# Tuning an antibody against a MarR family regulator

The target is a MarR family transcriptional regulator from Prosthecochloris, possibly a single domain of it: MTRYTIEKHVIYRFEEALDTGVVFHAHRKKAMMISVFTCMVLSLLDDTPLSPGEISYRTGIESSEVENIIEILVREHYVQACCRSDNHEN

The starting antibody Fv, with its heavy (HC) and light (LC) chains each numbered sequentially: VH: QVQLQQSGSEMARPGASVKLPCKASGDTFRLQNIHWVKQRHGHGPEWIGNIVVGTGVINYAEKFKNKVTLTVDRSSRTVYMHLSRLTSEDSAVYYCTRDKGTGGLDYWGQGTSLTVSS VL: DILMTQTPLSLPVSLGDQASISCRSSQNLDYGPFKNYLEWYLQRPGQSPKLLIYKASNRASGVPDRFSGSGSGTDFTLKISRVEAEDLGIYYCFQGGPRQSTFGGGTKLEIK

Backbone model:
Amino acid sequence: MTRYTIEKHVIYRFEEALDTGVVFHAHRKKAMMISVFTCMVLSLLDDTPLSPGEISYRTGIESSEVENIIEILVREHYVQACCRSDNHEN
Amino acid sequence: QVQLQQSGSEMARPGASVKLPCKASGDTFRLQNIHWVKQRHGHGPEWIGNIVVGTGVINYAEKFKNKVTLTVDRSSRTVYMHLSRLTSEDSAVYYCTRDKGTGGLDYWGQGTSLTVSS
Amino acid sequence: DILMTQTPLSLPVSLGDQASISCRSSQNLDYGPFKNYLEWYLQRPGQSPKLLIYKASNRASGVPDRFSGSGSGTDFTLKISRVEAEDLGIYYCFQGGPRQSTFGGGTKLEIK
Repeated sequence: MTRYTIEKHVIYRFEEALDTGVVFHAHRKKAMMISVFTCMVLSLLDDTPLSPGEISYRTGIESSEVENIIEILVREHYVQACCRSDNHEN
Repeated sequence: QVQLQQSGSEMARPGASVKLPCKASGDTFRLQNIHWVKQRHGHGPEWIGNIVVGTGVINYAEKFKNKVTLTVDRSSRTVYMHLSRLTSEDSAVYYCTRDKGTGGLDYWGQGTSLTVSS
Repeated sequence: DILMTQTPLSLPVSLGDQASISCRSSQNLDYGPFKNYLEWYLQRPGQSPKLLIYKASNRASGVPDRFSGSGSGTDFTLKISRVEAEDLGIYYCFQGGPRQSTFGGGTKLEIK
């Protein structure tokens, strides 16, 4: 299973009052509006590389939804694949 | 950085219920994973359970499953631990603590000392 | 539920000694979605527990490098290379699975 990490020069925040967040890539000068679930994913990846399954298990977000979030974040250059986990785990 | 504020002490009678607050500040509340820990005087800590605020997922240790209920009030940024059918065995310090998401309870409230006596 | 057993229960030392504390789990922690989510905490008198080690071997922020964690599966060890006065207290291991977590019974590190 593939683990992911937040890219360098990426910042994000979530505004509870507005129920919306933003992620910004300082070098690409690009921003994207994000959900609370996407912000939870980024906060975990900011701490350590994780696979979609590890994120789903810890947060309770459905595995397919986490995979979709990761796919978008990778495509938009906020997150990248970084390392492979040991194979006897999911 | 999150800070966790708890009440200092609480008193209750046997058979009653109590609601212990854990107010989070200093960081985004919806991203918190809050755990509760019981520690009786002279004993080691016991894990009670946790709540993932953003999804509402709650887990309890088997021992506390029928004793404890965790709830969230988003408007006050507070997690509550409800203890029911109190006995003297429930007299303890109760900590709330933050899980950073990848393991490690790295910020702890000061603890609430609950005394259950007649 | 997973049981965590610590040895010894009490560890008398002199300042400057090396100390070693063991933790054994009733189930293999190399299995499942969170491999080796084993943590170590120090509780000094009158204080809440403080995180020292997470994921078996990673030092938490601000923890001196005289603390090291090792092990996998069912057997885990915390070592202190040179005990200082601030290291005295009770050490707890903790199996930190997000759906079910368990503290060990504790090891008291104290002066001989």

Every structure and binding outcome here is a computed prediction, not a measurement.

## CDR-L1, CDR-H2 and CDR-H3

If we introduce arginine in place of LC Lys35, what we see is steady predicted binding. Neither residue makes a lasting contact from this CDR-L1 position. LC Tyr37 gains a hydrogen bond to target Glu54, while LC Lys55 comes near the like-charged target Arg3. The starting design remains the template, the best design so far, on which each mutant is built.

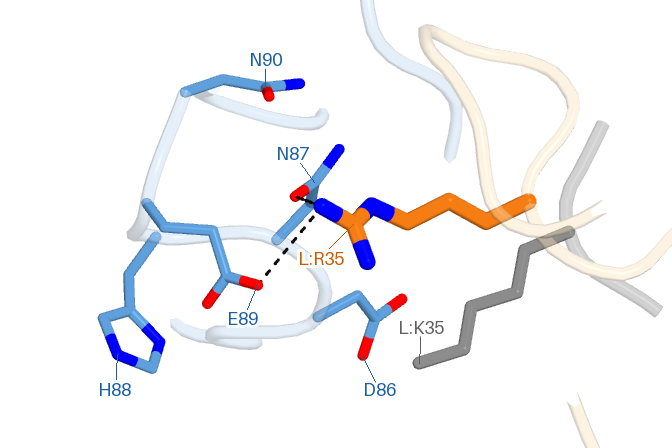
Arginine (orange) in place of LC Lys35 (gray), with target residues Asp86 to Asn90 (blue). The close-ups each come from a single predicted structure, whose polar contacts are dashed; only those that persist from model to model count as bonds in the text.

Threonine in place of both HC Val52 and LC Tyr37 is likely a setback. In CDR-H2, HC Thr52 packs against target Thr59 as valine did, but LC Thr37 gives up the tyrosine's faint touch on target Arg58. The salt bridge from HC Asp99 to that arginine also disappears. We cannot separate the two substitutions, and neither is kept.

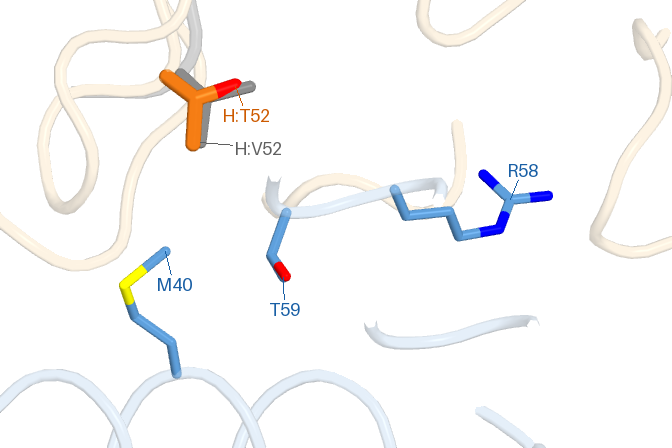
Threonine in place of HC Val52, with target Met40, Arg58 and Thr59.

Our model estimates that isoleucine in place of HC Val52, with leucine in place of HC Gly101, boosts binding. HC Ile52 still rests on target Thr59. In CDR-H3, HC Leu101 trades glycine's backbone hydrogen bond to target Arg58 for packing against target Leu44. LC Tyr37 now packs against and hydrogen bonds to that arginine, though the HC Asp99 salt bridge goes again. Added hydrophobic contact may explain the gain, and the pair enters the template together.

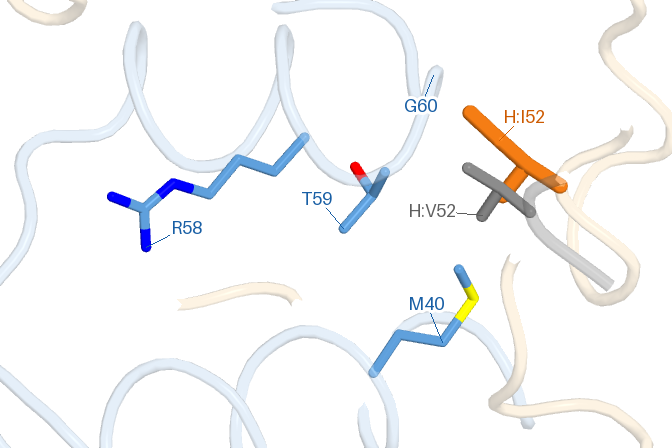
Isoleucine in place of HC Val52, with target Met40, Arg58, Thr59 and Gly60.

## The heavy-chain loops and their light-chain neighbors

The mutant with glycine in place of HC Phe29 will presumably bind far more weakly than the template. The backbone hydrogen bond from this CDR-H1 position to target Glu16 vanishes and the pose shifts. Next door, HC Arg30 loses its backbone hydrogen bond to target Glu16, its salt bridge with target Asp19 and its packing on target Val36. The phenyl ring probably braces a loop that glycine leaves too flexible.

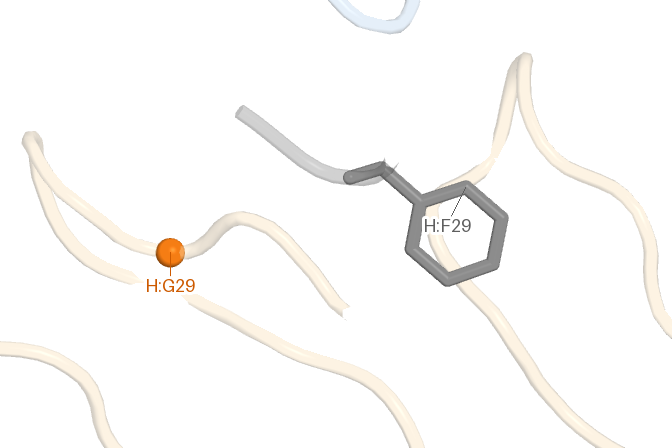
Glycine in place of HC Phe29, with the previous binder overlaid on the new pose and no target residue close enough to draw.

Introduce tyrosine in place of HC Leu101, along with arginine in place of LC Lys35, and what you get is a predicted decline in binding. The tyrosine touches target Met40 as well as Leu44, but its rigid, polar-tipped ring may fit less comfortably. LC Arg35 gains only an approach to target Arg3, a like charge. Either could be responsible, and the template stands.

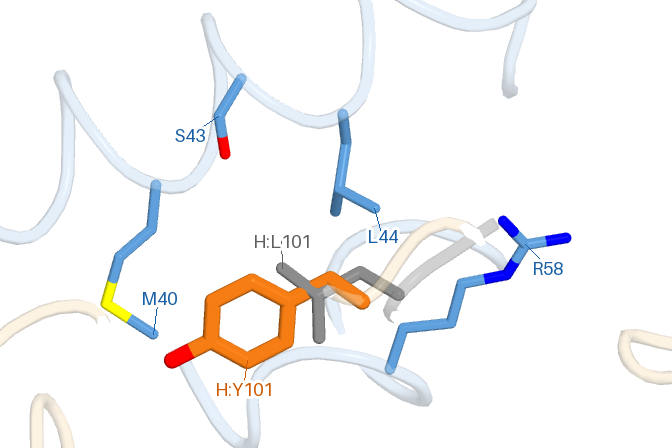
Tyrosine in place of HC Leu101, with target Met40, Ser43, Leu44 and Arg58.

For leucine in place of LC Lys55, the predicted direction of binding is downward. This CDR-L2 lysine sits near target Arg58, and leucine removes that like-charge pairing without making a contact of its own. That ought to help, so the contacts do not explain the loss.

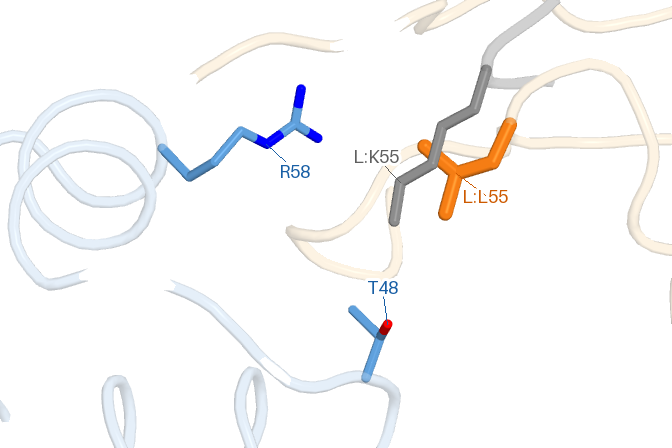
Leucine in place of LC Lys55, with target Thr48 and Arg58.

If we introduce tyrosine in place of HC Phe29 and isoleucine in place of HC Gly54, we can expect looser binding. Where glycine only brushed target Val36, Phe37 and Met40, isoleucine packs against all three. CDR-H1 fares less well: HC Tyr29 merely grazes target Glu16, HC Arg30 loses its backbone bond to that glutamate and its contact with target Val36, and HC Leu31 leaves target Cys39. These losses may outweigh the new packing, whichever substitution causes them.

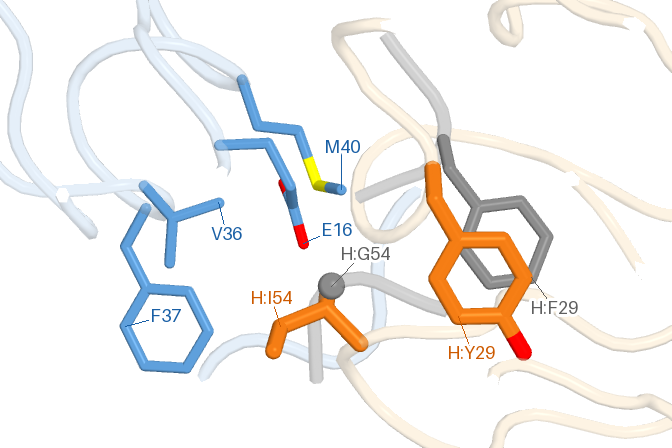
Isoleucine in place of HC Gly54 and tyrosine in place of HC Phe29, with target Glu16, Val36, Phe37 and Met40.

Leucine in place of HC Thr55 is likely a major setback. This CDR-H2 threonine packs against target Phe37 and Met40 while hydrogen bonding to the backbone of target Thr59. With leucine, the complex cannot be modelled reliably, so its contacts are unknown. The site plausibly needs a compact side chain with a hydroxyl, and threonine stays.

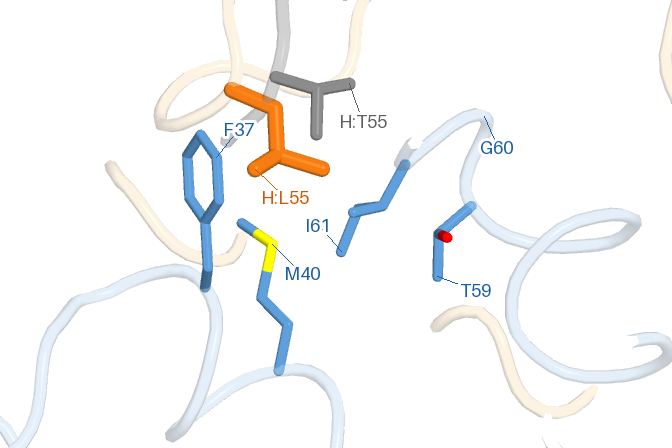
Leucine in place of HC Thr55, with target Phe37, Met40 and Thr59 to Ile61.

## Position 35 of CDR-L1

Our model estimates that arginine in place of LC Lys35, alone on the current template, strengthens binding. Where lysine had no stable partner, arginine forms a salt bridge with target Glu54, hydrogen bonds to the backbone of target Pro49 and packs against target Arg3. Its own backbone bonds to target Arg58. These contacts apparently outweigh the nearby positive charges, and LC Arg35 joins the template.

The same substitution was neutral on the starting design, so context matters. Its gain here also points to HC Tyr101 as the likely problem in the earlier pair.

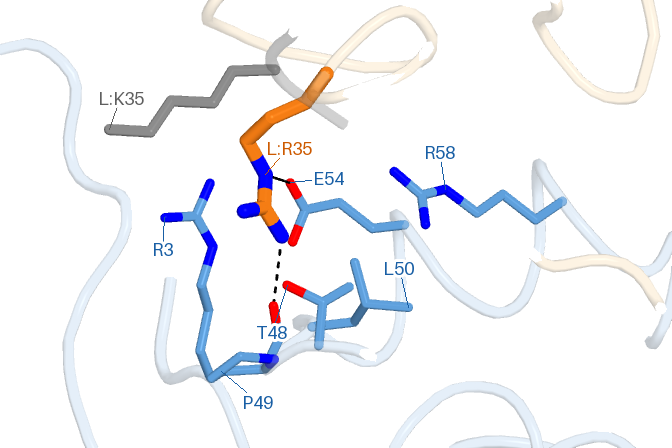
Arginine in place of LC Lys35, with the previous binder overlaid on the new pose, beside target Arg3, Pro49, Glu54 and Arg58.

The mutant with histidine in place of LC Arg35 will presumably bind on par with the template. Histidine swaps the whole network for packing against target Thr48, and framework residue HC Arg74 gains a salt bridge with target Asp19. Shedding the like-charge repulsion may offset the lost bonds. Arginine stays, though its network is evidently not essential.

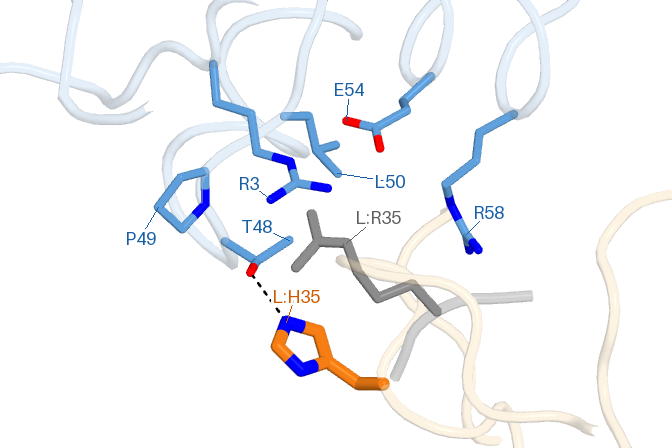
Histidine in place of LC Arg35, with target Arg3, Thr48, Pro49, Glu54 and Arg58.

## Around the rim of the interface

Introduce alanine in place of HC Thr28 and you get no real shift in predicted binding. This CDR-H1 position moves its packing from target Glu16 to Phe14, and HC Leu31 trades target Met40 for the same phenylalanine. The exchanges seem to balance, so the template keeps threonine.

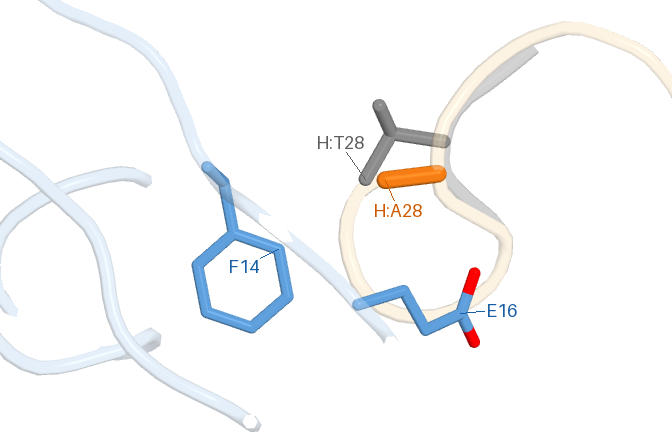
Alanine in place of HC Thr28, with target Phe14 and Glu16.

For arginine in place of HC Lys100, predicted binding moves in neither direction. Both side chains only skim target Ser43 from CDR-H3. With the charge preserved and so little contact, there is probably little to gain, and lysine remains.

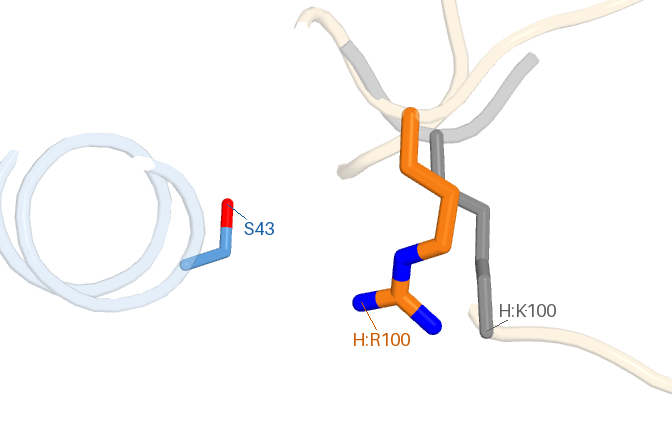
Arginine in place of HC Lys100, with target Ser43.

If we introduce aspartate in place of LC Pro33 and leucine in place of LC Lys55, we should see weaker binding. In this template, the CDR-L1 proline packs against target Tyr57, while the lysine makes a salt bridge with target Asp47 and bonds to its backbone. All of this is lost as the pose shifts, leaving the aspartate against target Met1. LC Arg99 also loses its hydrogen bond to the backbone of target Tyr57. LC Leu55 hurt on an earlier template, so the aspartate may not be at fault.

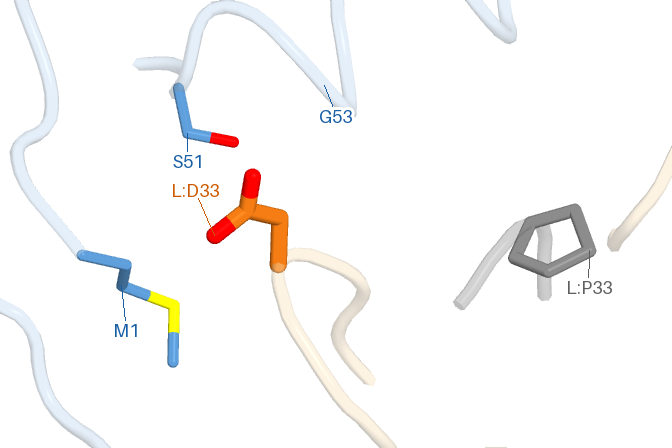
Aspartate in place of LC Pro33, with the previous binder overlaid on the new pose, beside target Met1, Ser51 and Gly53.

Leucine in place of HC Val53 is likely an improvement. Neither residue makes lasting contact with the target, so the effect is probably indirect, perhaps through the shape of CDR-H2. HC Thr55 gains packing against target Ile61. Around target Glu16, HC Arg30 gains a salt bridge as HC Arg77 loses one, and HC Phe29 exchanges its backbone bond for packing. This mutant becomes the template.

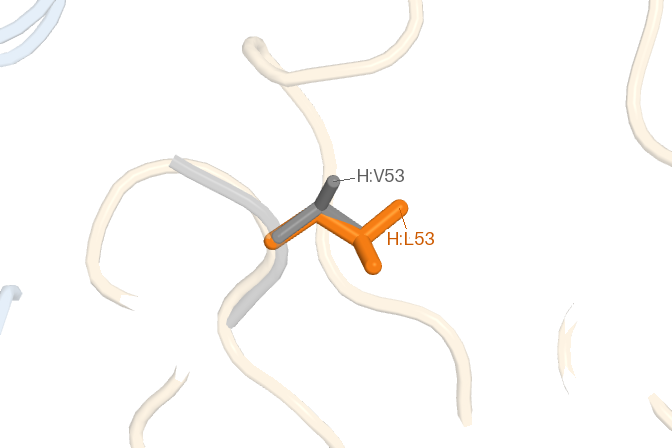
Leucine in place of HC Val53, with no target residue close enough to draw.

## Side chains facing the target's helices

Our model estimates that glycine in place of LC Tyr37 leaves binding about the same. The tyrosine's packing and hydrogen bond with target Arg58 disappear, as does the bond from LC Asn36 to target Thr48. LC Arg35 also escapes the like charge of target Arg58, which may compensate. Tyrosine is retained but looks dispensable here.

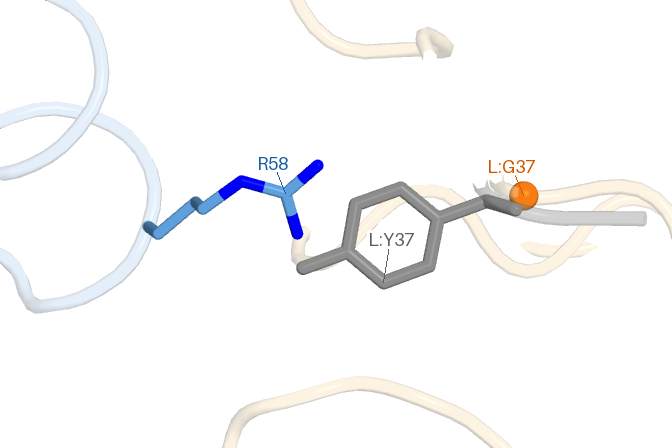
Glycine in place of LC Tyr37, with target Arg58.

The mutant with methionine in place of HC Leu31 will presumably match the template's binding. Methionine keeps the packing against target Cys39 and Met40 and reaches target Phe14 too, while HC Thr55 loses target Ile61. Either hydrophobic side chain seems to suit this nonpolar patch, and leucine stays.

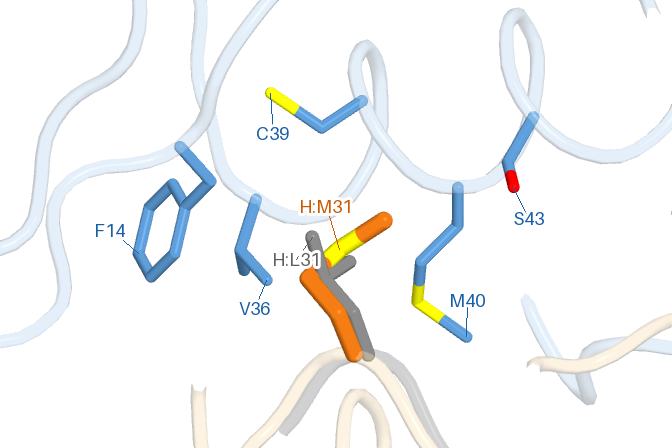
Methionine in place of HC Leu31, with target Phe14, Val36, Cys39 and Met40.

Introduce tryptophan in place of LC Arg99 and the prediction is a decline in binding. From CDR-L3, both pack against target Tyr57, but only arginine hydrogen bonds to its backbone. The bonds from LC Arg35 to target Arg58 and from LC Asn36 to target Thr48 also go. The bulky ring apparently cannot make up for these polar contacts, and it is dropped.

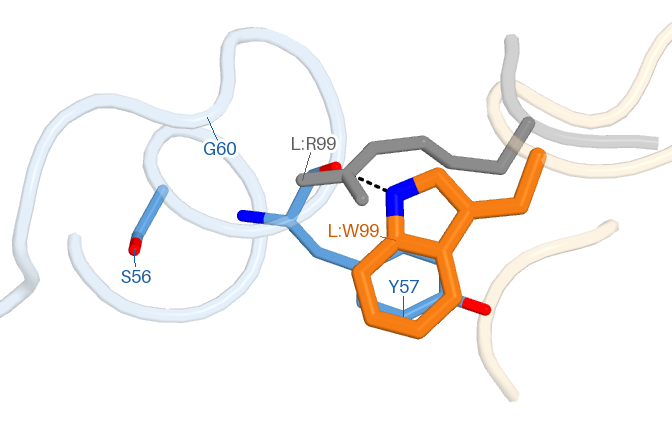
Tryptophan in place of LC Arg99, with target Ser56, Tyr57 and Gly60.

## The whole interface

The best design carries HC Ile52, HC Leu53, HC Leu101 and LC Arg35. It has a confidently modelled interface and is predicted to bind far better than the start: VH: QVQLQQSGSEMARPGASVKLPCKASGDTFRLQNIHWVKQRHGHGPEWIGNIILGTGVINYAEKFKNKVTLTVDRSSRTVYMHLSRLTSEDSAVYYCTRDKLTGGLDYWGQGTSLTVSS VL: DILMTQTPLSLPVSLGDQASISCRSSQNLDYGPFRNYLEWYLQRPGQSPKLLIYKASNRASGVPDRFSGSGSGTDFTLKISRVEAEDLGIYYCFQGGPRQSTFGGGTKLEIK

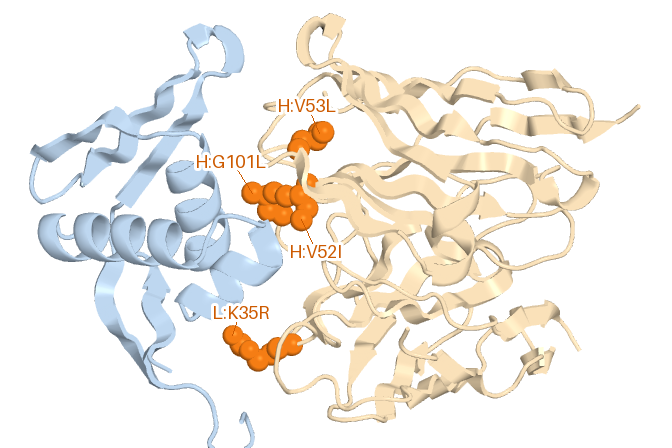
The final complex, with the target in pale blue, the binder in pale orange and the substituted side chains as orange spheres.

On the heavy chain, the predictions favor aliphatic side chains against the target's helices: leucine or methionine at HC 31 on target Cys39 and Met40, and, as a pair, HC Ile52 on target Thr59 with HC Leu101 near target Met40 and Leu44. HC Leu53 seems to help from behind. Small, hydroxyl-bearing HC Thr55 combines packing with a backbone hydrogen bond, and HC Phe29 appears to hold HC Arg30 against the target's acidic Glu16 and Asp19.

On the light chain, they favor polar partners: LC Lys55 for target Asp47, LC Arg99 for the backbone of target Tyr57, and arginine or histidine at LC 35. HC 28, HC 100 and LC 37 each tolerate the substitution tried there alone.

Above all, the predictions argue against glycine at HC 29 and leucine at HC 55. They also disfavor leucine at LC 55, tryptophan at LC 99 and probably tyrosine at HC 101. Extra hydrophobic bulk looks like a poor trade on this target when it replaces a side chain that makes a hydrogen bond or salt bridge.